# A helical minibinder on a LytTR-type domain

The surface covered by this minibinder combined an aromatic helical patch, adjoining strands, and loops bearing both hydrophobic and basic side chains. It belonged to an HTH LytTR-type domain-containing protein from Alteromonadales.

Target sequence: MESEFQNQFCYVSTLEHQSTFYGKYIYLYTDKGQLSLTNDGLEYLGKKHNYSITRSSIKNIEISHYSRVAKPFKLNCIKISYISDLVENTIYLTPTASGFTPIYKINQLVKNWFSKLMEIMPELQNT

Starting binder, 63 residues: SLYEAYLAIRSLAYPYLTPEEKELAERIAETVEEREGEFDEEDAAEFLYFTAEYAVMILKSRQ

Folding the sequences together gives this model.
């Protein structure tokens, strides 16, 4: 795998967190860690949580955005819906260089990761 | 305090916010004042950085 898709510093959020005022507008994330693309899908190793998402479990991948920032400088993220333990789960992934990375750089990383995911999982492009 | 730092940084953009945006900013300020003790140093710094970036973007786009 290309090195830019291995051990990428990444923030994570959840549907539950994003449903709160605090999660929407104040501190967007529930965990920090590293995201890697594997032959079988995605692996995230974080401070509080680990996520292993196989490509066969993924129902949808799309670019989404966080509510905190207004147009024209939306902060983007990758929203993944997947099945784990027979339950549909949602995770929000925000690849970044650091906690002080400008939005335009984060949005570029999001775009690059999304493009790579669509390249290796073409079965998702029609949903 | 984190609350005082937030207010100071947002003041750069505040005059250029719409009434709806000001109302949201006041709710954010209230929540930060109430819950500032829940931030560790890194999270606080990250929150202030995003506030500063937002303020600068407002200034560049609206003045």
């Amino acid at each position: 795998m290309e090195s830019e898709f291995q051990n990428q510093f990444c923030y994570v959020s959840t549907l539950e967190h994003q449903s709160t005022f605090y999660g929407k507008y104040i501190y967007l994330y529930t965990d920090k860690g590293q995201l890697s693309l594997t032959n079988d899908g995605l692996e995230y190793l974080g401070k509080k949580h680990n996520y292993s998402i196989t490509r066969s479990s993924i129902k949808n991948i799309e670019i989404s955005h966080y509510s905190r920032v207004a147009k024209p400088f939306k902060l983007n993220c990758i929203k993944i819906s997947y099945i784990s333990d027979l339950v549909e789960n949602t995770i929000y992934l925000t690849p970044t260089a650091s906690g002080f990375t400008p939005i335009y750089k984060i949005n570029q990383l999001v775009k690059n990761w999304f493009s790579k995911l669509m390249e290796i999982m073409p079965e998702l492009q029609n949903t | 305090s984190l609350y005082e730092a937030y207010l100071a940084i947002r003041s750069l953009a505040y005059p250029y916010l719409t009434p709806e945006e000001k109302e949201l900013a006041e709710r954010i300020a209230e929540t930060v004042e109430e819950r500032e003790g829940e931030f560790d140093e890194e999270d606080a710094a990250e929150f202030l950085y995003f506030t500063a970036e937002y303020a600068v973007m407002i200034l560049k786009s609206r003045q």

Every structure and every effect on binding described here was computed, not measured. All mutations were in the binder, and target residues are always marked as such.

## 1. L24Y

Variant L24Y showed a large loss in predicted affinity relative to the starting design. L24, in helix 2, had rested against target F21 and Y25, but with tyrosine the binder could not be placed reliably. The larger, more polar ring may not have fitted this aromatic patch.

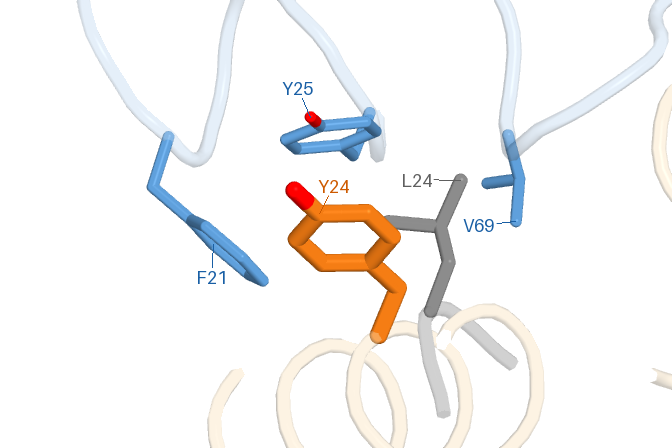
L24Y beside target F21, Y25 and V69, with the old side chain gray, the new one orange and target residues blue. In every panel, a dashed line is a polar contact in that particular model; the text follows the consensus of the predictions, so the two can differ.

## 2. F39R, A45L and I58E

The computed effect of F39R, A45L and I58E was unfavorable. In the loop, R39 hydrogen-bonded to target Y22 but lost phenylalanine's contact with target I26. In helix 3, L45 still met target F100, and E58 formed a salt bridge with target K71. The added polar contacts apparently brought no net benefit.

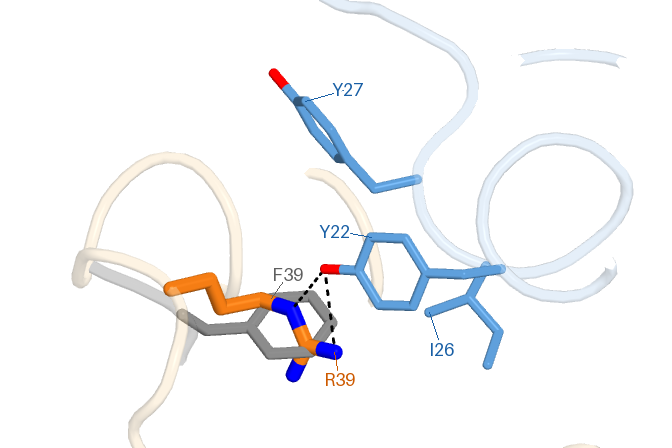
F39R near target Y22, I26 and Y27.

## 3. F47H and Y49L

With F47H and Y49L in helix 3, the binder was predicted to grip far more loosely, and its position became uncertain. F47 had covered target I26, while Y49 had lain against target F100 and T101, hydrogen-bonding to the former's backbone. Either the more polar ring at 47 or the missing ring and hydroxyl at 49 could have been responsible.

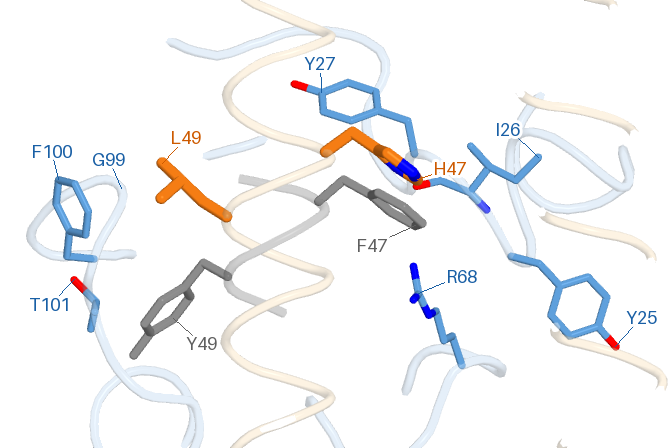
F47H and Y49L with target I26, F100 and T101.

## 4. E53V and Y54M

Modelled binding with E53V and Y54M worsened sharply. In helix 3, valine gave up glutamate's packing against target P102 and I103 and its hydrogen bond to the latter's backbone. M54 reached target V69, A70 and F73, seemingly without compensating. The starting design remained the current lead.

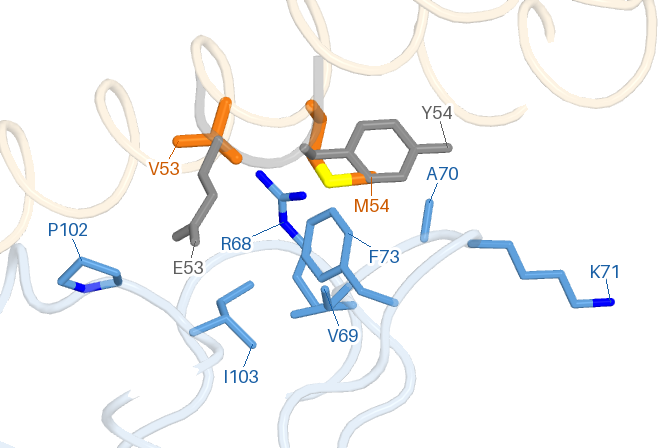
E53V and Y54M among target V69, A70, F73, P102 and I103.

## 5. T31E and K60E

With T31E and K60E, binding was expected to be better, and this design became the current lead. E31 in helix 2 touched target F21 and I26 as threonine had, and position 60 in helix 3 made no lasting contact either way. The contacts left the gain unexplained, though added negative charge may have suited the site's basic residues.

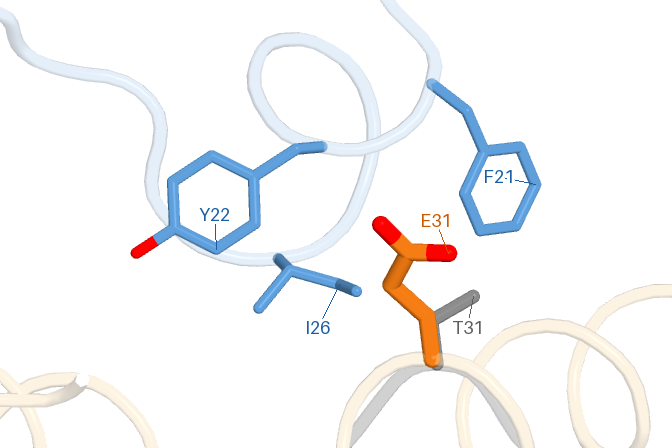
T31E beside target F21, Y22 and I26.

## 6. D43A and Y49V

D43A with Y49V was flagged for a predicted affinity loss. In helix 3, A43 still touched target Y27 but could neither hydrogen-bond to it nor pair with target K32. V49 likewise stayed against target F100 without the backbone hydrogen bond. Packing alone seemed a poor substitute for these polar links.

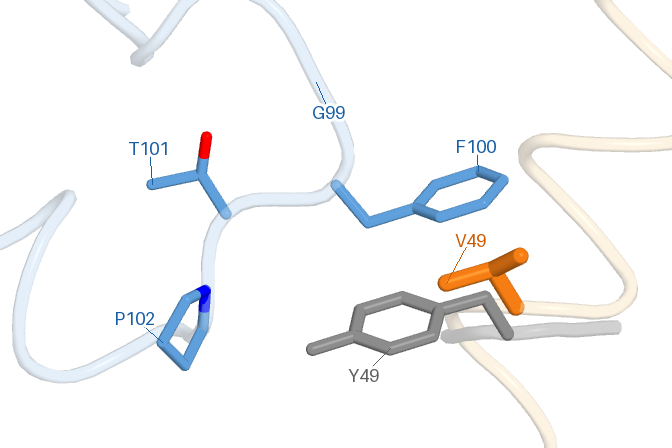
Y49V near target G99, F100, T101 and P102.

## 7. F39S, F47D and E53K

The variant carrying F39S, F47D and E53K suffered a large loss in computed affinity, and no dependable binding mode emerged. It removed two rings from around target I26 and reversed a charge beside target P102 and I103. Any of these changes could have disrupted recognition.

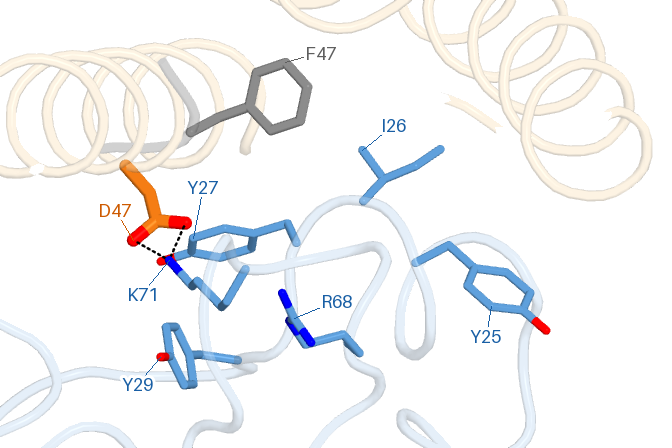
F47D with target Y25, I26, Y27 and R68.

## 8. Y54V

The predicted effect of Y54V was favorable, and the mutation was carried forward. Tyrosine had leaned on target V69, whereas valine only grazed target R68, A70 and I103. Binder F50, one helical turn away, now reached target V69, so the smaller side chain may have relieved crowding between two rings.

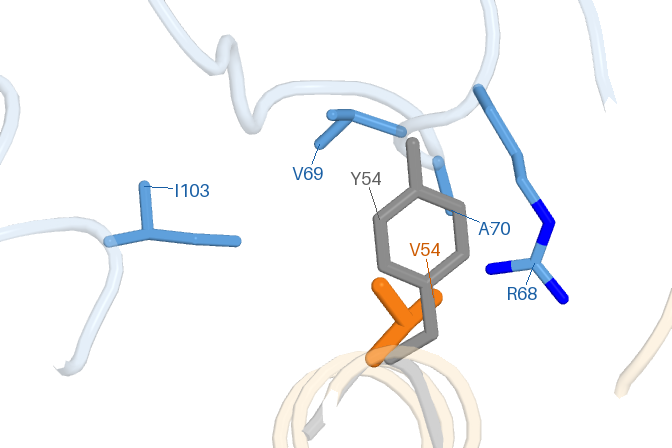
Y54V among target R68, V69, A70 and I103.

## 9. F50L, E53Q and V54Y

Once F50L, E53Q and V54Y were made, the modelled grip tightened, giving a new lead. F50 had touched target R68, V69, L75 and I103, and leucine kept only the last. The restored Y54 lay against target R68, V69, A70 and I103 and hydrogen-bonded to the backbone of target R68 and L75.

Q53, whose amide can both donate and accept, kept the bond to target I103 and added one to the backbone of target T101. A smaller residue 50 plausibly made room for tyrosine, although no mutation was isolated.

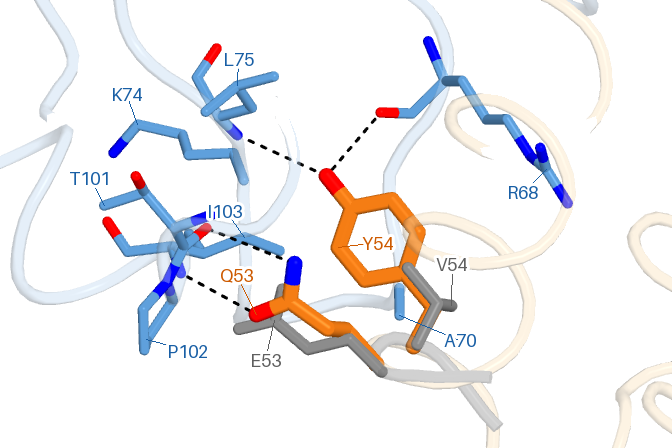
V54Y and E53Q with target R68, L75, T101 and I103.

## 10. D43W and E46I

For D43W with E46I, the computed verdict was much weaker binding. Both helix 3 acids had formed salt bridges with target K32 and hydrogen bonds with target Y27, and E46 had also bonded to target Y11. Their replacements offered only packing, which suggested that this tyrosine-rich region needed polar partners.

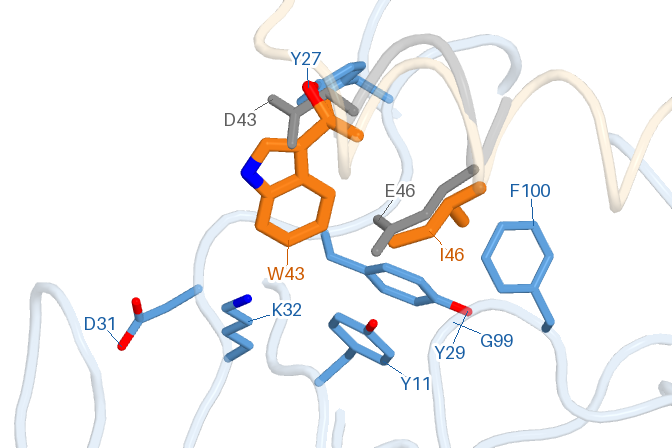
D43W and E46I near target Y11, Y27, Y29 and K32.

## 11. L24V and F39D

With L24V and F39D, binding was expected to be far poorer, and the complex had no trustworthy arrangement. Valine may have been too short to reach target F21 and Y25, while aspartate put a charge where phenylalanine had met target Y22 and I26.

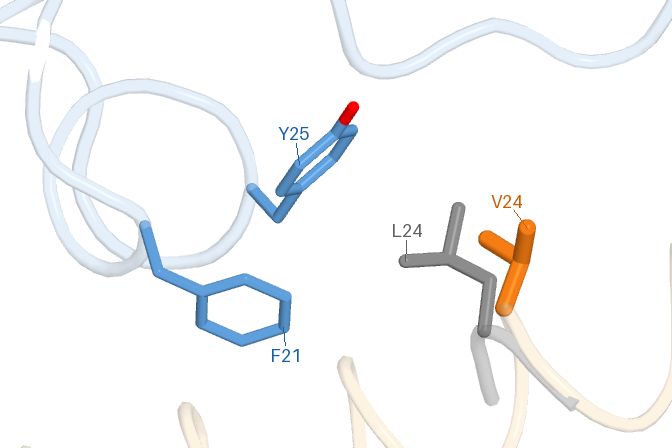
L24V, laid onto the earlier design's pose, beside target F21 and Y25.

## 12. E42Y and E46L

E42Y with E46L was flagged for a steep fall in predicted affinity, with no convincing placement of the binder. Both glutamates in helix 3 had paired with target K32. As in design 10, stripping acids from around this lysine appeared costly, though E46 was never changed alone.

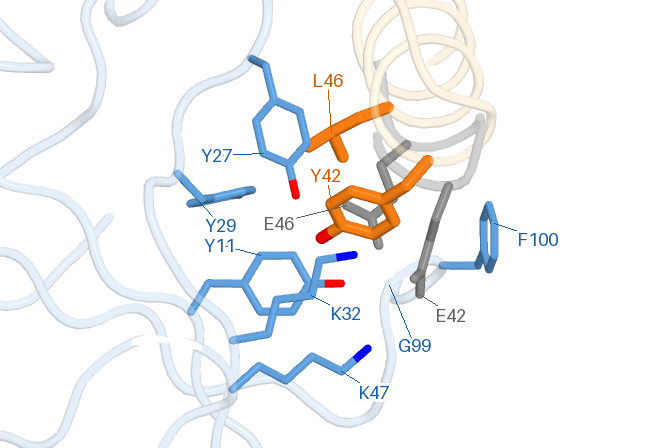
E42Y and E46L, laid onto the earlier design's pose, near target Y11, Y27 and K32.

## 13. R27V

Variant R27V showed a large loss in modelled affinity. Valine in helix 2 still touched target F21, as arginine had, but binder Y54 lost its contact with target A70 and its hydrogen bond to target L75. The local contacts did not explain so large an effect, and the binder may have shifted as a whole.

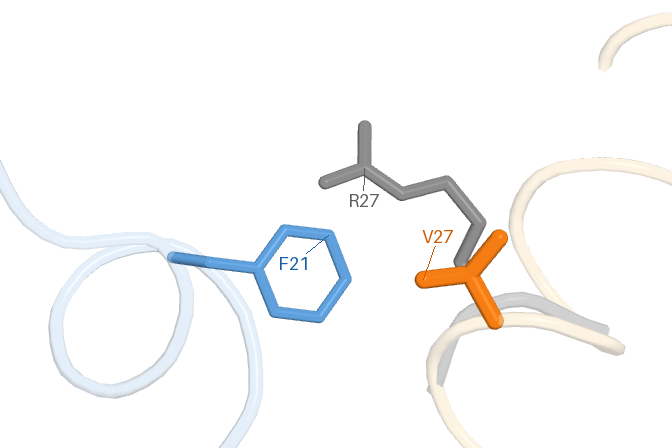
R27V beside target F21.

## 14. L50F and I58V

The computed effect of L50F and I58V was strongly unfavorable. Phenylalanine added contacts with target L28, R68 and L75, while the shorter V58 nearly withdrew from target A70. Renewed crowding beside Y54 would fit designs 8 and 9, but lost packing at 58 could also have mattered.

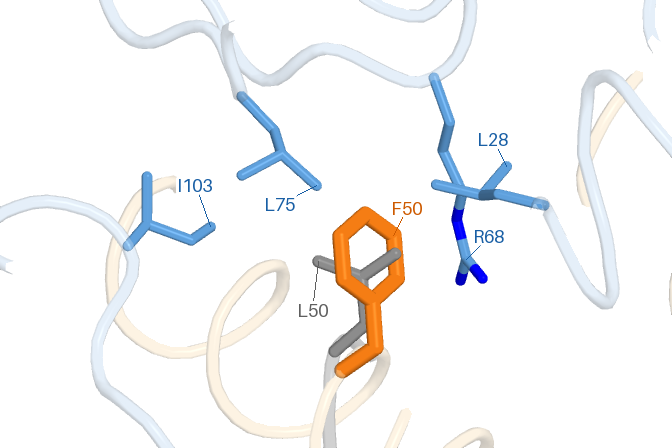
L50F among target L28, R68, L75 and I103.

## 15. E34K, Q53E and Y54F

With E34K, Q53E and Y54F, the binder was predicted to hold about as tightly as the current lead, which was retained. Position 34 in helix 2 made no persistent contact. Positions 53 and 54 kept their packing but lost hydrogen bonds to the backbone of target T101, R68 and L75, and binder D43 lost its salt bridge. Those links therefore seemed dispensable here.

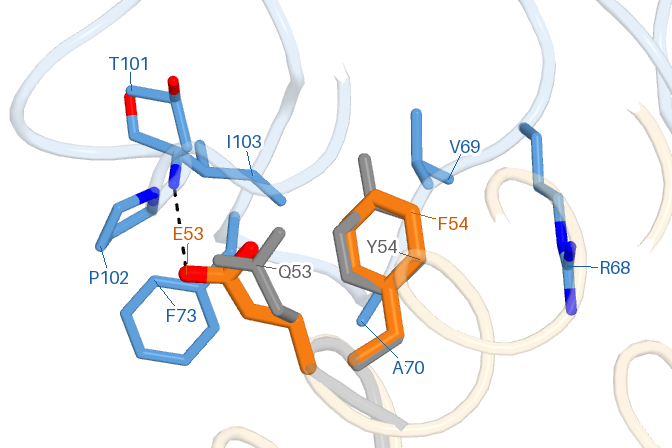
Q53E and Y54F with target R68, V69, A70, T101 and I103.

## 16. A45G

Modelled binding held steady with A45G, and the mutation was not kept. Glycine lost the contact with target F100, and binder E46 parted from target G99. Alanine's methyl group apparently contributed little.

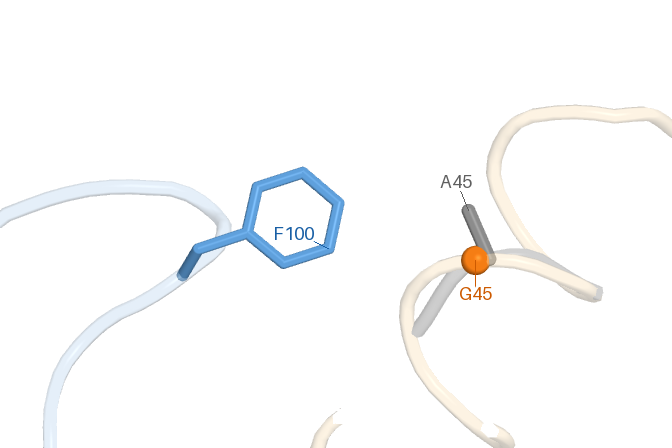
A45G beside target F100.

## 17. F39Y

With F39Y, binding was expected to be comparable, and the current lead stood. Tyrosine no longer made regular contact with target Y22 or I26, so that packing seemed inessential. This cautioned against blaming position 39 alone in designs 2, 7 and 11.

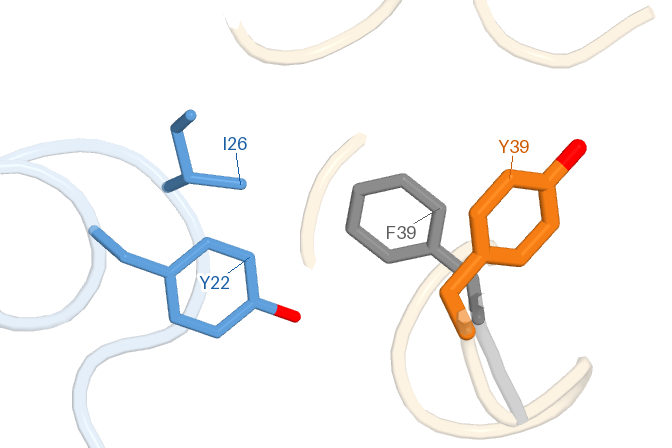
F39Y near target Y22 and I26.

## What the target asked of a binder

Design 9 was the best overall, with far better predicted binding than the start and a confidently modelled interface. Its net mutations were T31E, F50L, E53Q and K60E.

Final sequence: SLYEAYLAIRSLAYPYLTPEEKELAERIAEEVEEREGEFDEEDAAEFLYLTAQYAVMILESRQ

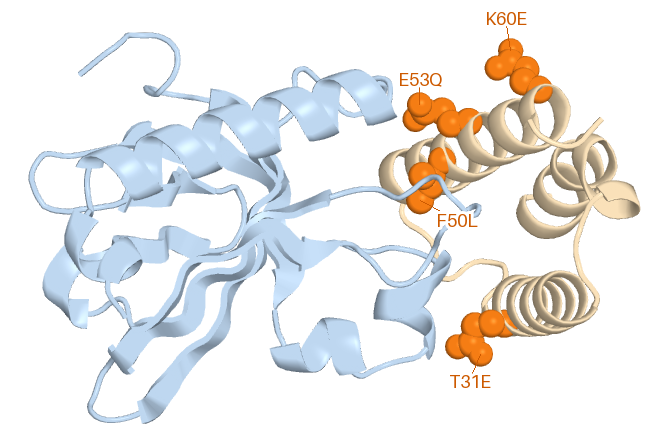
The final complex, with the target pale blue, the binder pale orange and side chains that differ from the start as orange spheres.

On helix 2, the predictions favored leucine at 24 and arginine at 27, which joined I28 and E31 over the patch formed by target F21, Y25 and I26. On helix 3, they favored acids at 42, 43 and 46 around target K32, phenylalanine at 47 against target I26, and tyrosine at 49 beside target F100, although this evidence came from combined mutations.

Further along, they favored a compact leucine at 50 paired with an aromatic ring at 54, glutamine or glutamate at 53 to reach the backbone of target I103, and isoleucine at 58. Glycine at 45 and tyrosine at 39 were tolerated. The predictions argued against tyrosine at 24, valine at 27, hydrophobic replacements in the acidic cluster and, more tentatively, large rings at both 50 and 54.